# Fitting a nanobody to a glyoxalase-like domain

A phenylalanine among isoleucines marks the binding site on our target, a Glyoxalase/Bleomycin resistance-like N-terminal domain-containing protein. All structures and outcomes here are computed predictions, untested by experiment.

Target: MPRVSHFDIPVDDPARAQKFYEEVFDWKFDKWDGPMDYWLVKTGDDEPGINGGLSKRIPGQMGITNTINVPSVDEFTKKVIEKGGQLIVPKIAISKIGWFAQCMDTEGNAFGIIEMNEKAE

Starting nanobody: EVQLVESGGGLVQAGGSLRLSCAASGFGYSDVGMGWYRQAPGKQRVVVASIFSNGSTVYPDSVKGRFTISRDNAKNTVYLQMNSLKPEDTAVYYCAKLLLIGFTWVLHWGQGTQVTVSS

Here is the predicted structure of the unmutated complex.
């Protein structure tokens, strides 16, 4: 059941990057109504695939990160640690979306895990 | 530009206590939390306490019950109270500001403060 459900692309020039992905792959971008410059990336609607996000790069952001849907952030955080990974950002609510944690695998790559729950604080 | 300045580190005997402080300044983004991390020589930097904007706190089992993170919003300062210190707590301790951008967390680090626990 745990599958990648979201990706995040950090970019230096959001307009340039959005135009590139639109022209090459016909992706669509909707600016998120949050306090940060973040765009939702729609790669399709009904066909198989995943959607993602795009944001202006901040110092220390390296590359694309994946977020994996899990049935329980608590359970999978424990498994990540037991199997040699690390917990970087502990469990937190993303309002009306779910419970999220940021981890690091055995290779030093950051990734997110999310438990979807519309009632998250 | 975010600036984080840690203080309060030093040499302490096992069983003792220290209180670390982290003064934050120069940031216009809405933050979602602050954390304390530590790095022993040759090891990866690991989280030891987090405090989020809603006031909730999280600790790994290795320090739970011994370490307490707190925030003074009036002083824009976060603290780490460390009790019952052990030699394995020896590390450089870093304060971090946690920013959520979409589903990606960005960490802004301080310079670190050395904590050395002798037996």
């Amino acid at each position: 059941m745990p599958r990648v459900s979201h990706f995040d692309i950090p970019v230096d020039d959001p307009a340039r990057a959005q135009k590139f992905y639109e022209e090459v792959f016909d992706w669509k971008f909707d600016k998120w109504d949050g306090p940060m410059d973040y765009w939702l990336v729609k790669t399709g609607d009904d066909e198989p695939g995943i959607n993602g996000g795009l944001s202006k790069r901040i110092p220390g952001q390296m590359g694309i990160t994946n977020t994996i849907n899990v049935p329980s952030v608590d359970e999978f955080t424990k498994k990540v640690i037991e199997k040699g990974g690390q917990l970087i950002v502990p469990k937190i609510a993303i309002s009306k979306i779910g419970w999220f944690a940021q981890c690091m695998d055995t290779e030093g790559n950051a990734f997110g895990i999310i438990e979807m729950n519309e009632k998250a604080e | 530009e975010v600036q984080l300045v840690e203080s309060g580190g030093g040499l302490v005997q096992a069983g003792g206590s220290l209180r670390l402080s982290c003064a934050a300044s120069g940031f216009g983004y809405s933050d979602v939390g602050m954390g304390w991390y530590r790095q022993a020589p040759g090891k990866q930097r690991v989280v030891v306490a987090s405090i989020f904007s809603n006031g909730s706190t999280v600790y790994p089992d290795s320090v739970k019950g011994r370490f307490t993170i707190s925030r003074d919003n009036a002083k824009n300062t976060v603290y780490l109270q460390m009790n019952s210190l052990k030699p394995e707590d020896t590390a450089v301790y870093y304060c971090a500001k946690l920013l959520l951008i979409g589903f990606t967390w960005v960490l802004h680090w301080g310079q670190g403060t050395q904590v050395t626990v002798s037996s």

Numbering is sequential along each chain. Every candidate alters the nanobody's parent sequence, meaning the best design so far.

## 1. Gly102Leu/Val106Gln

Problem: In the binder's CDR3 loop, Gly102 grazes target Trp32 and Tyr38, while Val106 rests against target Ile58 and Gln61. Is Gly102Leu/Val106Gln likely to harm binding?

Solution: Yes, it is predicted to be harmful, so the parent stays. No reliable pose emerges, and neither replacement can be blamed alone.

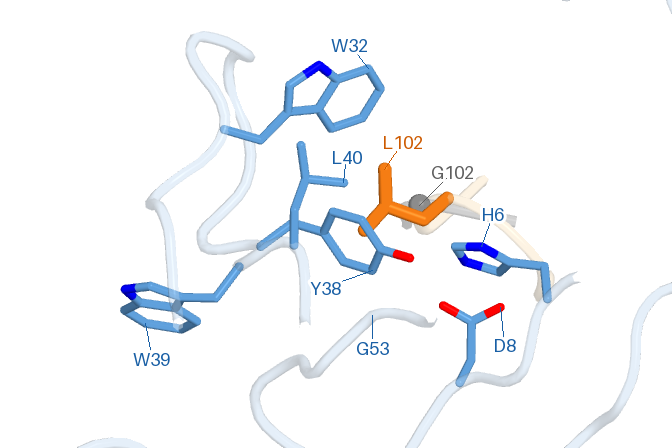
Gly102Leu overlaid on the parent's pose (old side chain gray, new orange), with target Trp32 and Tyr38 in blue. The close-ups each come from a single predicted structure, whose polar contacts are dashed; the description keeps to bonds found in a majority of the models.

## 2. Thr104Val

Problem: CDR3's Thr104 hydrogen-bonds to target Thr65. Does Thr104Val improve binding, or is it a liability?

Solution: It is a predicted liability and is dropped. The pose is uncertain, but valine resembles threonine without the hydroxyl, suggesting that the hydrogen bond matters.

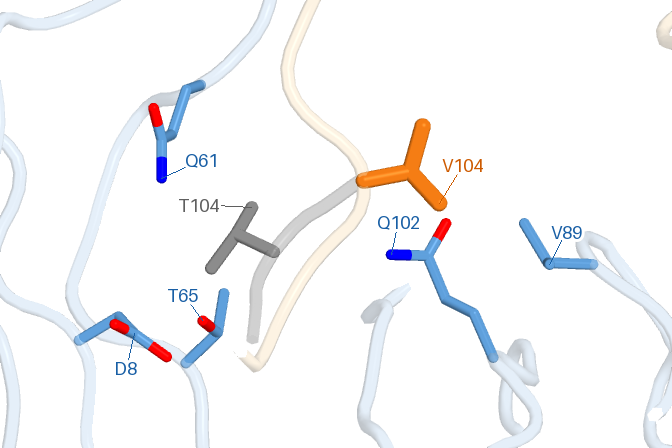
Thr104Val with target Asp8 and Thr65.

## 3. Phe103Ser

Problem: CDR3's Phe103 nestles among target His6, Ile94, Ile97, Phe100 and Ile114. Does Phe103Ser make the nanobody bind better?

Solution: No, predicted binding is far worse, and the parent stands. No dependable pose results; small, polar serine probably cannot fill this largely hydrophobic pocket.

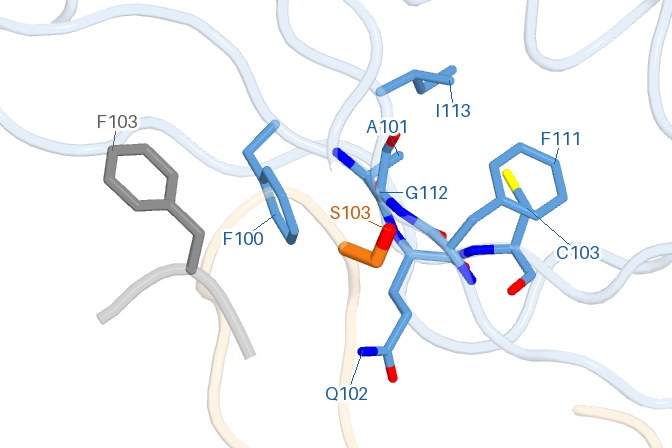
Phe103Ser overlaid on the parent's pose, with target Phe100 and Gln102.

## 4. Gly102Arg

Problem: Binder Gly102 only brushes target Trp32 and Tyr38. Will the target be held less tightly after Gly102Arg?

Solution: Yes, a looser hold is expected, so glycine stays. The binder's placement is uncertain, leaving no contacts to explain the loss.

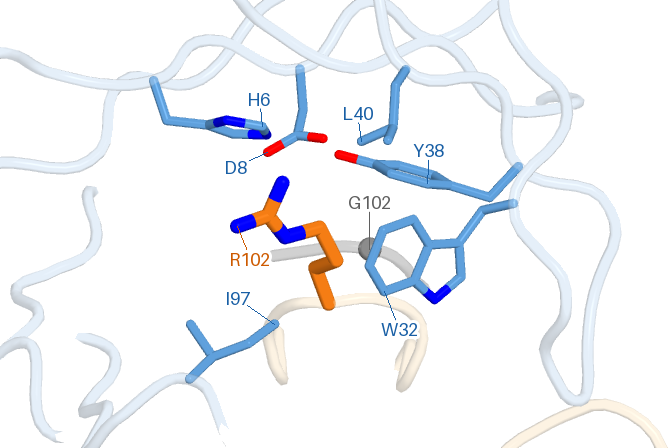
Gly102Arg with target Asp8, Trp32 and Tyr38.

## 5. Gly102Ala

Problem: Gly102Ala adds just a methyl group near the same target rings. Does it affect binding at all?

Solution: Yes, it greatly weakens predicted binding and is discarded. There is no trustworthy pose. Perhaps the loop needs a backbone shape that only glycine adopts easily.

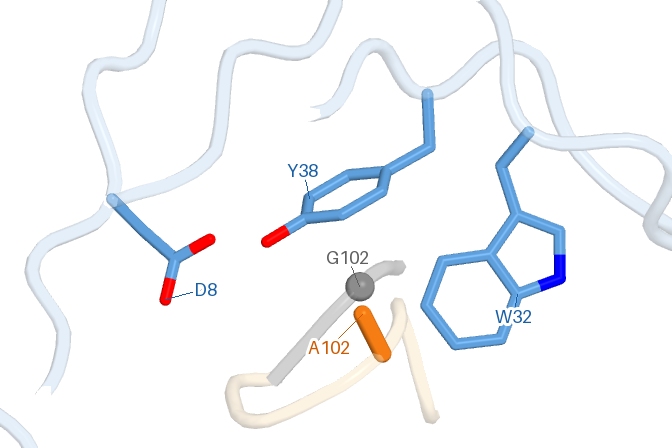
Gly102Ala with target Asp8, Trp32 and Tyr38.

## 6. Gly102Leu

Problem: Leucine again replaces the glycine near target Trp32 and Tyr38, now with binder Val106 intact. Is binding impaired by Gly102Leu?

Solution: Yes, modelled binding is impaired, and the parent is kept. The pose is again unresolved. This replacement is therefore costly even without Val106Gln.

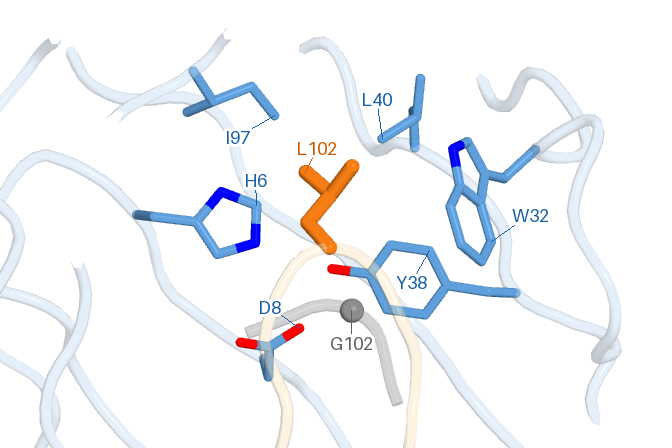
Gly102Leu with target Trp32, Tyr38 and Leu40.

## 7. Gly102Trp

Problem: Gly102Trp puts an aromatic side chain where glycine skims target Trp32 and Tyr38. Is it likely to be harmful?

Solution: Yes, the predicted harm is large, so glycine remains. No convincing pose appears. Small and large replacements both lose, which suggests a need for glycine's flexibility or its lack of a side chain.

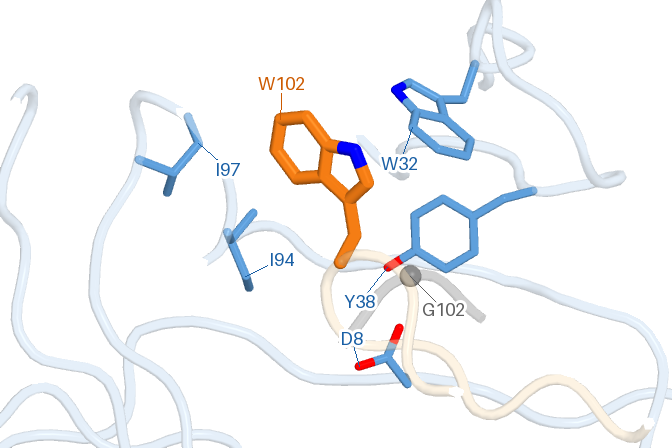
Gly102Trp with target Trp32 and Tyr38.

## 8. Val58Trp

Problem: In the binder's CDR2, Val58 leans on target Pro90. Is Val58Trp an improvement or a liability?

Solution: It improves predicted binding and joins the parent sequence. Tryptophan keeps target Pro90 and also reaches Leu87, probably burying more nonpolar surface under its broad ring.

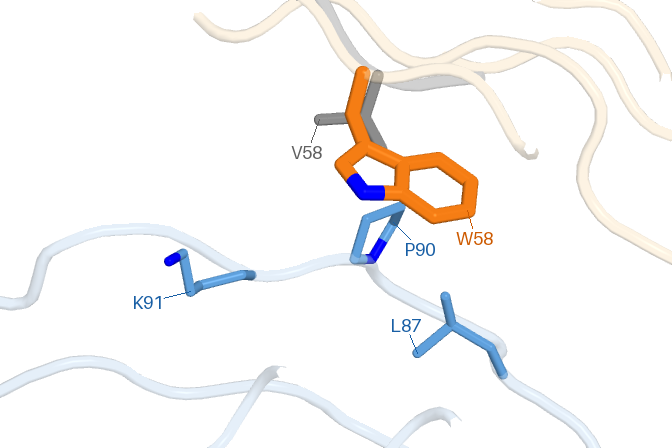
Val58Trp with target Leu87 and Pro90.

## 9. Ser50Thr/Trp105Tyr

Problem: CDR2's Ser50 touches target Pro90. CDR3's Trp105 lies against target Val89, Ile92, Phe100 and Gln102, its backbone hydrogen-bonding to that glutamine. Does Ser50Thr/Trp105Tyr give better binding?

Solution: Yes, computed binding goes up, and both replacements carry forward. Their contact partners are unchanged, so the cause is unclear and neither earns separate credit.

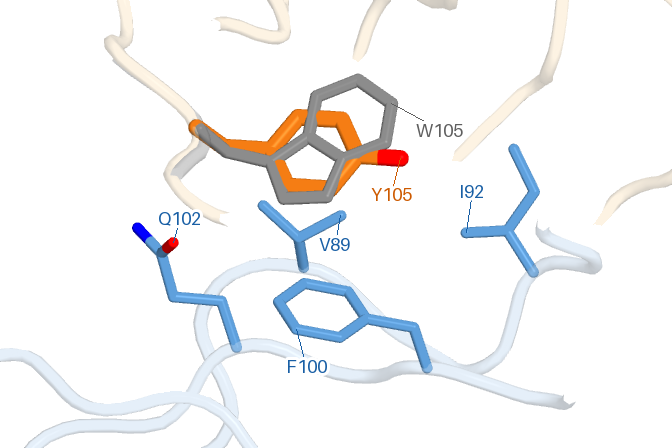
Trp105Tyr with target Val89, Ile92, Phe100 and Gln102.

## 10. Leu99Glu

Problem: CDR3's Leu99 sits against target Met36. Will the target be bound less tightly after Leu99Glu?

Solution: Yes, less tightly in the prediction, so leucine stays. Glutamate makes no lasting contact, presumably because its charge prefers water to a nonpolar methionine.

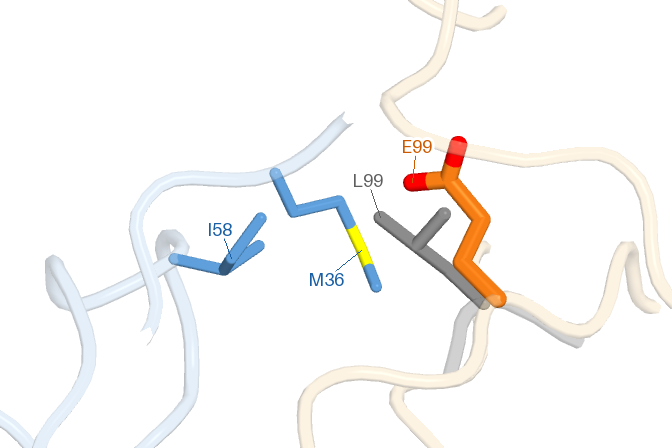
Leu99Glu with target Met36 and Ile58.

## 11. Tyr29Phe

Problem: CDR1's Tyr29 touches target Met36 and Ile58. Does Tyr29Phe, which removes only a hydroxyl, do anything to binding?

Solution: Yes, it greatly strengthens predicted binding and enters the parent sequence. Phe29 has no consistent contact with the target, so contacts do not explain the gain. An effect on loop shape is possible.

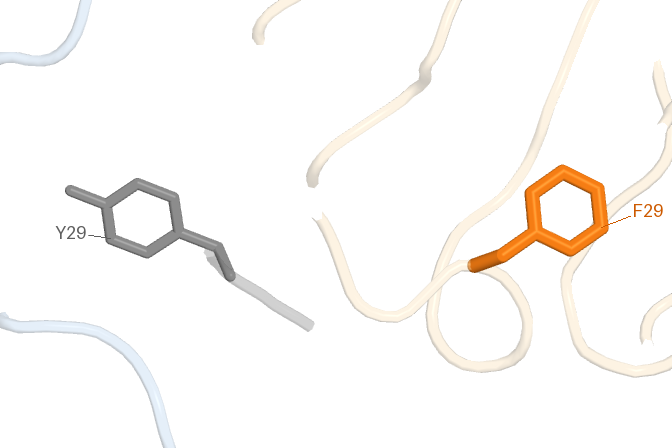
Tyr29Phe, with the old binder overlaid on the new pose and no target residue near enough to draw.

## 12. Phe52Glu

Problem: CDR2's Phe52 covers target Val89, Pro90 and Ile92. Is binding impaired by Phe52Glu?

Solution: Yes, predicted binding suffers, and phenylalanine stays. Glutamate retains only target Ile92, and binder Val106 loses target Gly60. A carboxylate probably makes a poor cover for this hydrophobic patch.

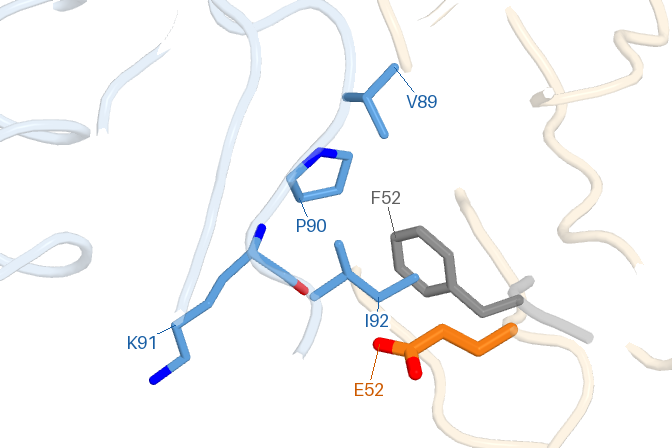
Phe52Glu with target Val89, Pro90 and Ile92.

## 13. Tyr105Phe

Problem: Binder Tyr105 meets target Val89, Ile92, Phe100 and Gln102. Is Tyr105Phe likely to be harmful?

Solution: No, it is predicted to be neutral; the parent stands. Those contacts and the backbone hydrogen bond survive, although binder Thr104 loses its hydrogen bond to target Asp8. The tyrosine hydroxyl seems dispensable.

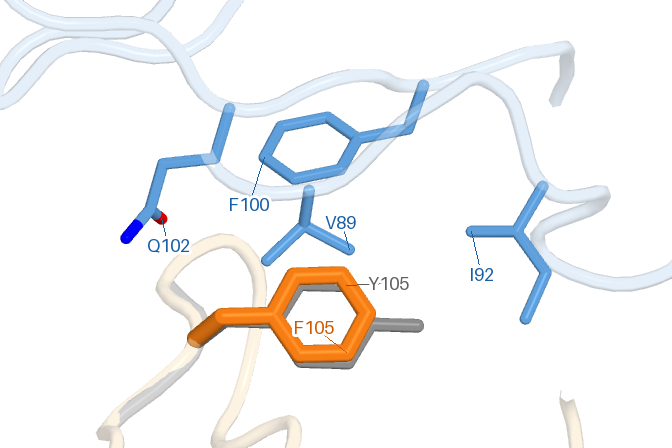
Tyr105Phe with target Val89, Ile92, Phe100 and Gln102.

## 14. His108Phe

Problem: CDR3's His108 hydrogen-bonds to the backbone of target Pro59. Does His108Phe help or hinder binding?

Solution: Neither; modelled binding is about the same, and histidine stays. Phenylalanine instead touches target Ile58, while binder Val106 loses target Gly60. The new packing may offset the lost bond.

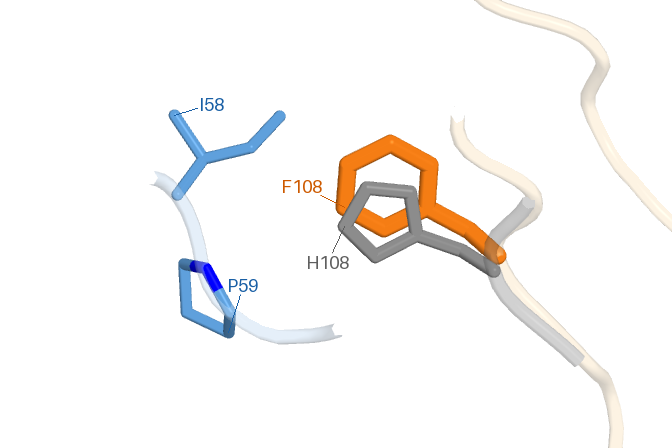
His108Phe with target Ile58 and Pro59.

## 15. Tyr105Asn

Problem: Tyr105Asn removes the binder ring lying against target Val89, Ile92, Phe100 and Gln102. Does the nanobody bind better?

Solution: No, it is predicted to bind far worse, so tyrosine stays. Asparagine keeps only target Val89 and the backbone bond to Gln102. Binder Leu100 gains target Phe100, but binder Phe52, Ile101 and Thr104 lose target Val89, Ile58 and Thr65, respectively. A ring here probably supports neighboring contacts as well as its own.

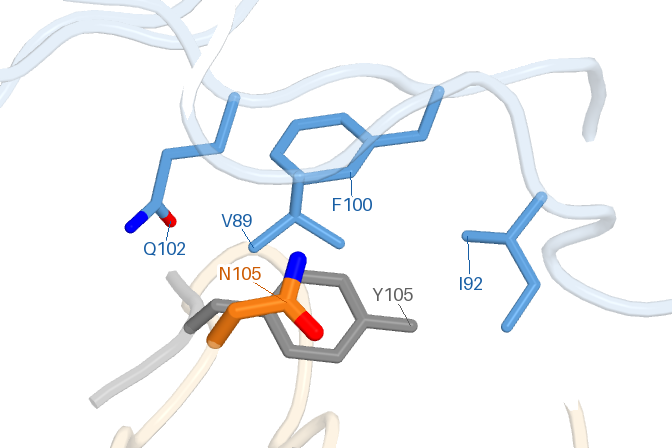
Tyr105Asn with target Val89, Ile92, Phe100 and Gln102.

## 16. Phe52Ser/Val106Met

Problem: Binder Phe52 spans target Val89, Pro90 and Ile92; binder Val106 meets target Ile58, Gly60 and Gln61. Will Phe52Ser/Val106Met loosen binding?

Solution: Yes, the computed loss is large, and the pair is dropped. Serine has no stable contact and methionine keeps only target Ile58, although binder Val47 picks up target Leu87 and Pro90. Lost packing at either position could be responsible.

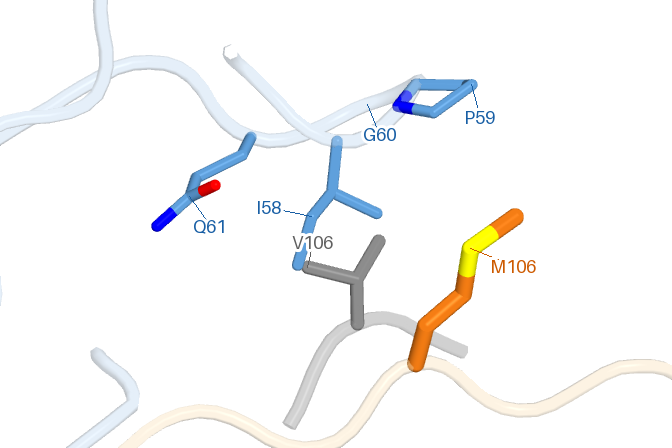
Val106Met with target Ile58, Gly60 and Gln61.

## 17. Thr50Val

Problem: CDR2's Thr50 rests on target Pro90. Does Thr50Val change binding at all?

Solution: Not really; the prediction is neutral, and threonine stays. Valine touches the same proline, suggesting that this contact needs no hydroxyl.

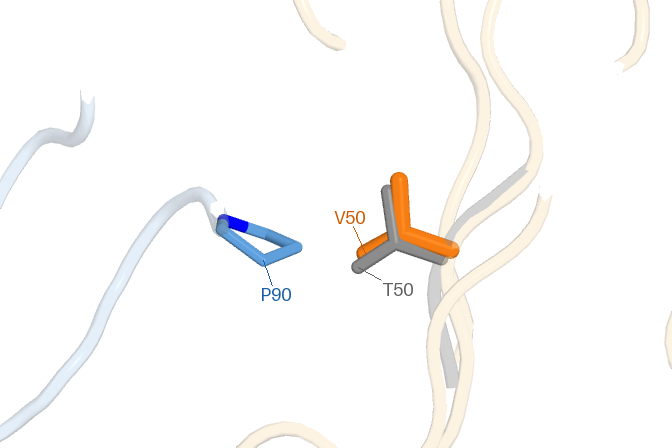
Thr50Val with target Pro90.

## 18. Trp58Tyr/Thr104Arg

Problem: Binder Trp58 covers target Leu87 and Pro90, while binder Thr104 hydrogen-bonds to target Asp8 and Thr65. Is binding impaired by Trp58Tyr/Thr104Arg?

Solution: Yes, predicted binding falls, and the parent is retained. Tyrosine keeps both contacts. Arginine lies against target Asp8 and Gln61, hydrogen-bonding instead to Ser55 and Gln61. Binder Gln44, Ile101 and Val106 lose packing against target Gln86, Ile58 and Gly60, respectively. Arginine's bulk may shift the binder, but the two replacements' effects cannot be separated.

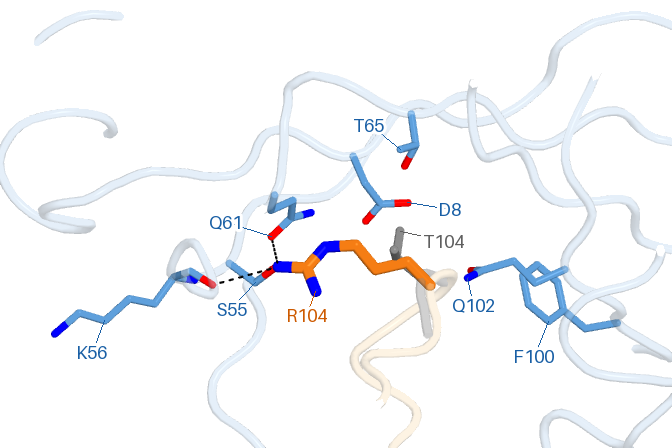
Thr104Arg with target Asp8, Ser55, Gln61 and Thr65.

## The best design

Tyr29Phe/Ser50Thr/Val58Trp/Trp105Tyr ranks highest, far above the start, and its interface is predicted with confidence.

Sequence: EVQLVESGGGLVQAGGSLRLSCAASGFGFSDVGMGWYRQAPGKQRVVVATIFSNGSTWYPDSVKGRFTISRDNAKNTVYLQMNSLKPEDTAVYYCAKLLLIGFTYVLHWGQGTQVTVSS

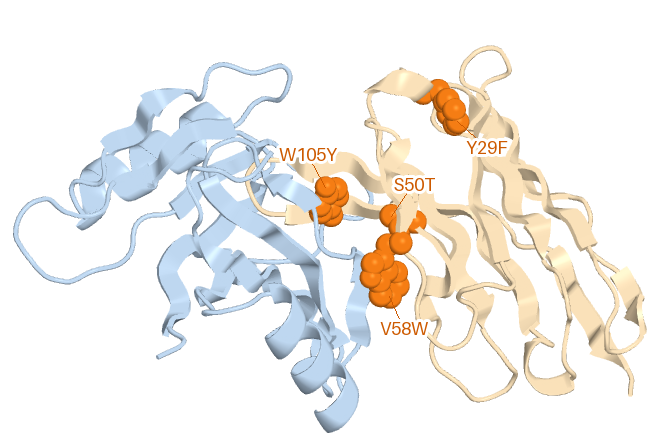
The final complex, target pale blue and binder pale orange, with side chains that differ from the start as orange spheres.

## What this target wants

The predictions favor a largely hydrophobic CDR3. Binder Phe103 and an aromatic ring at 105 both meet target Phe100, while binder Leu99 covers target Met36. Within that loop, they favor glycine at 102 and a small hydrogen-bonding threonine at 104.

Around target Pro90, they favor a CDR2 with phenylalanine at 52, tryptophan at 58, and threonine or valine at 50. In CDR1, phenylalanine at 29 is strongly preferred to tyrosine, for reasons the contacts leave open.

The binder changes they disfavor are side chains at 102, small polar residues in place of the rings at 103 and 105, loss of the hydroxyl at 104, and negative charge at 52 or 99.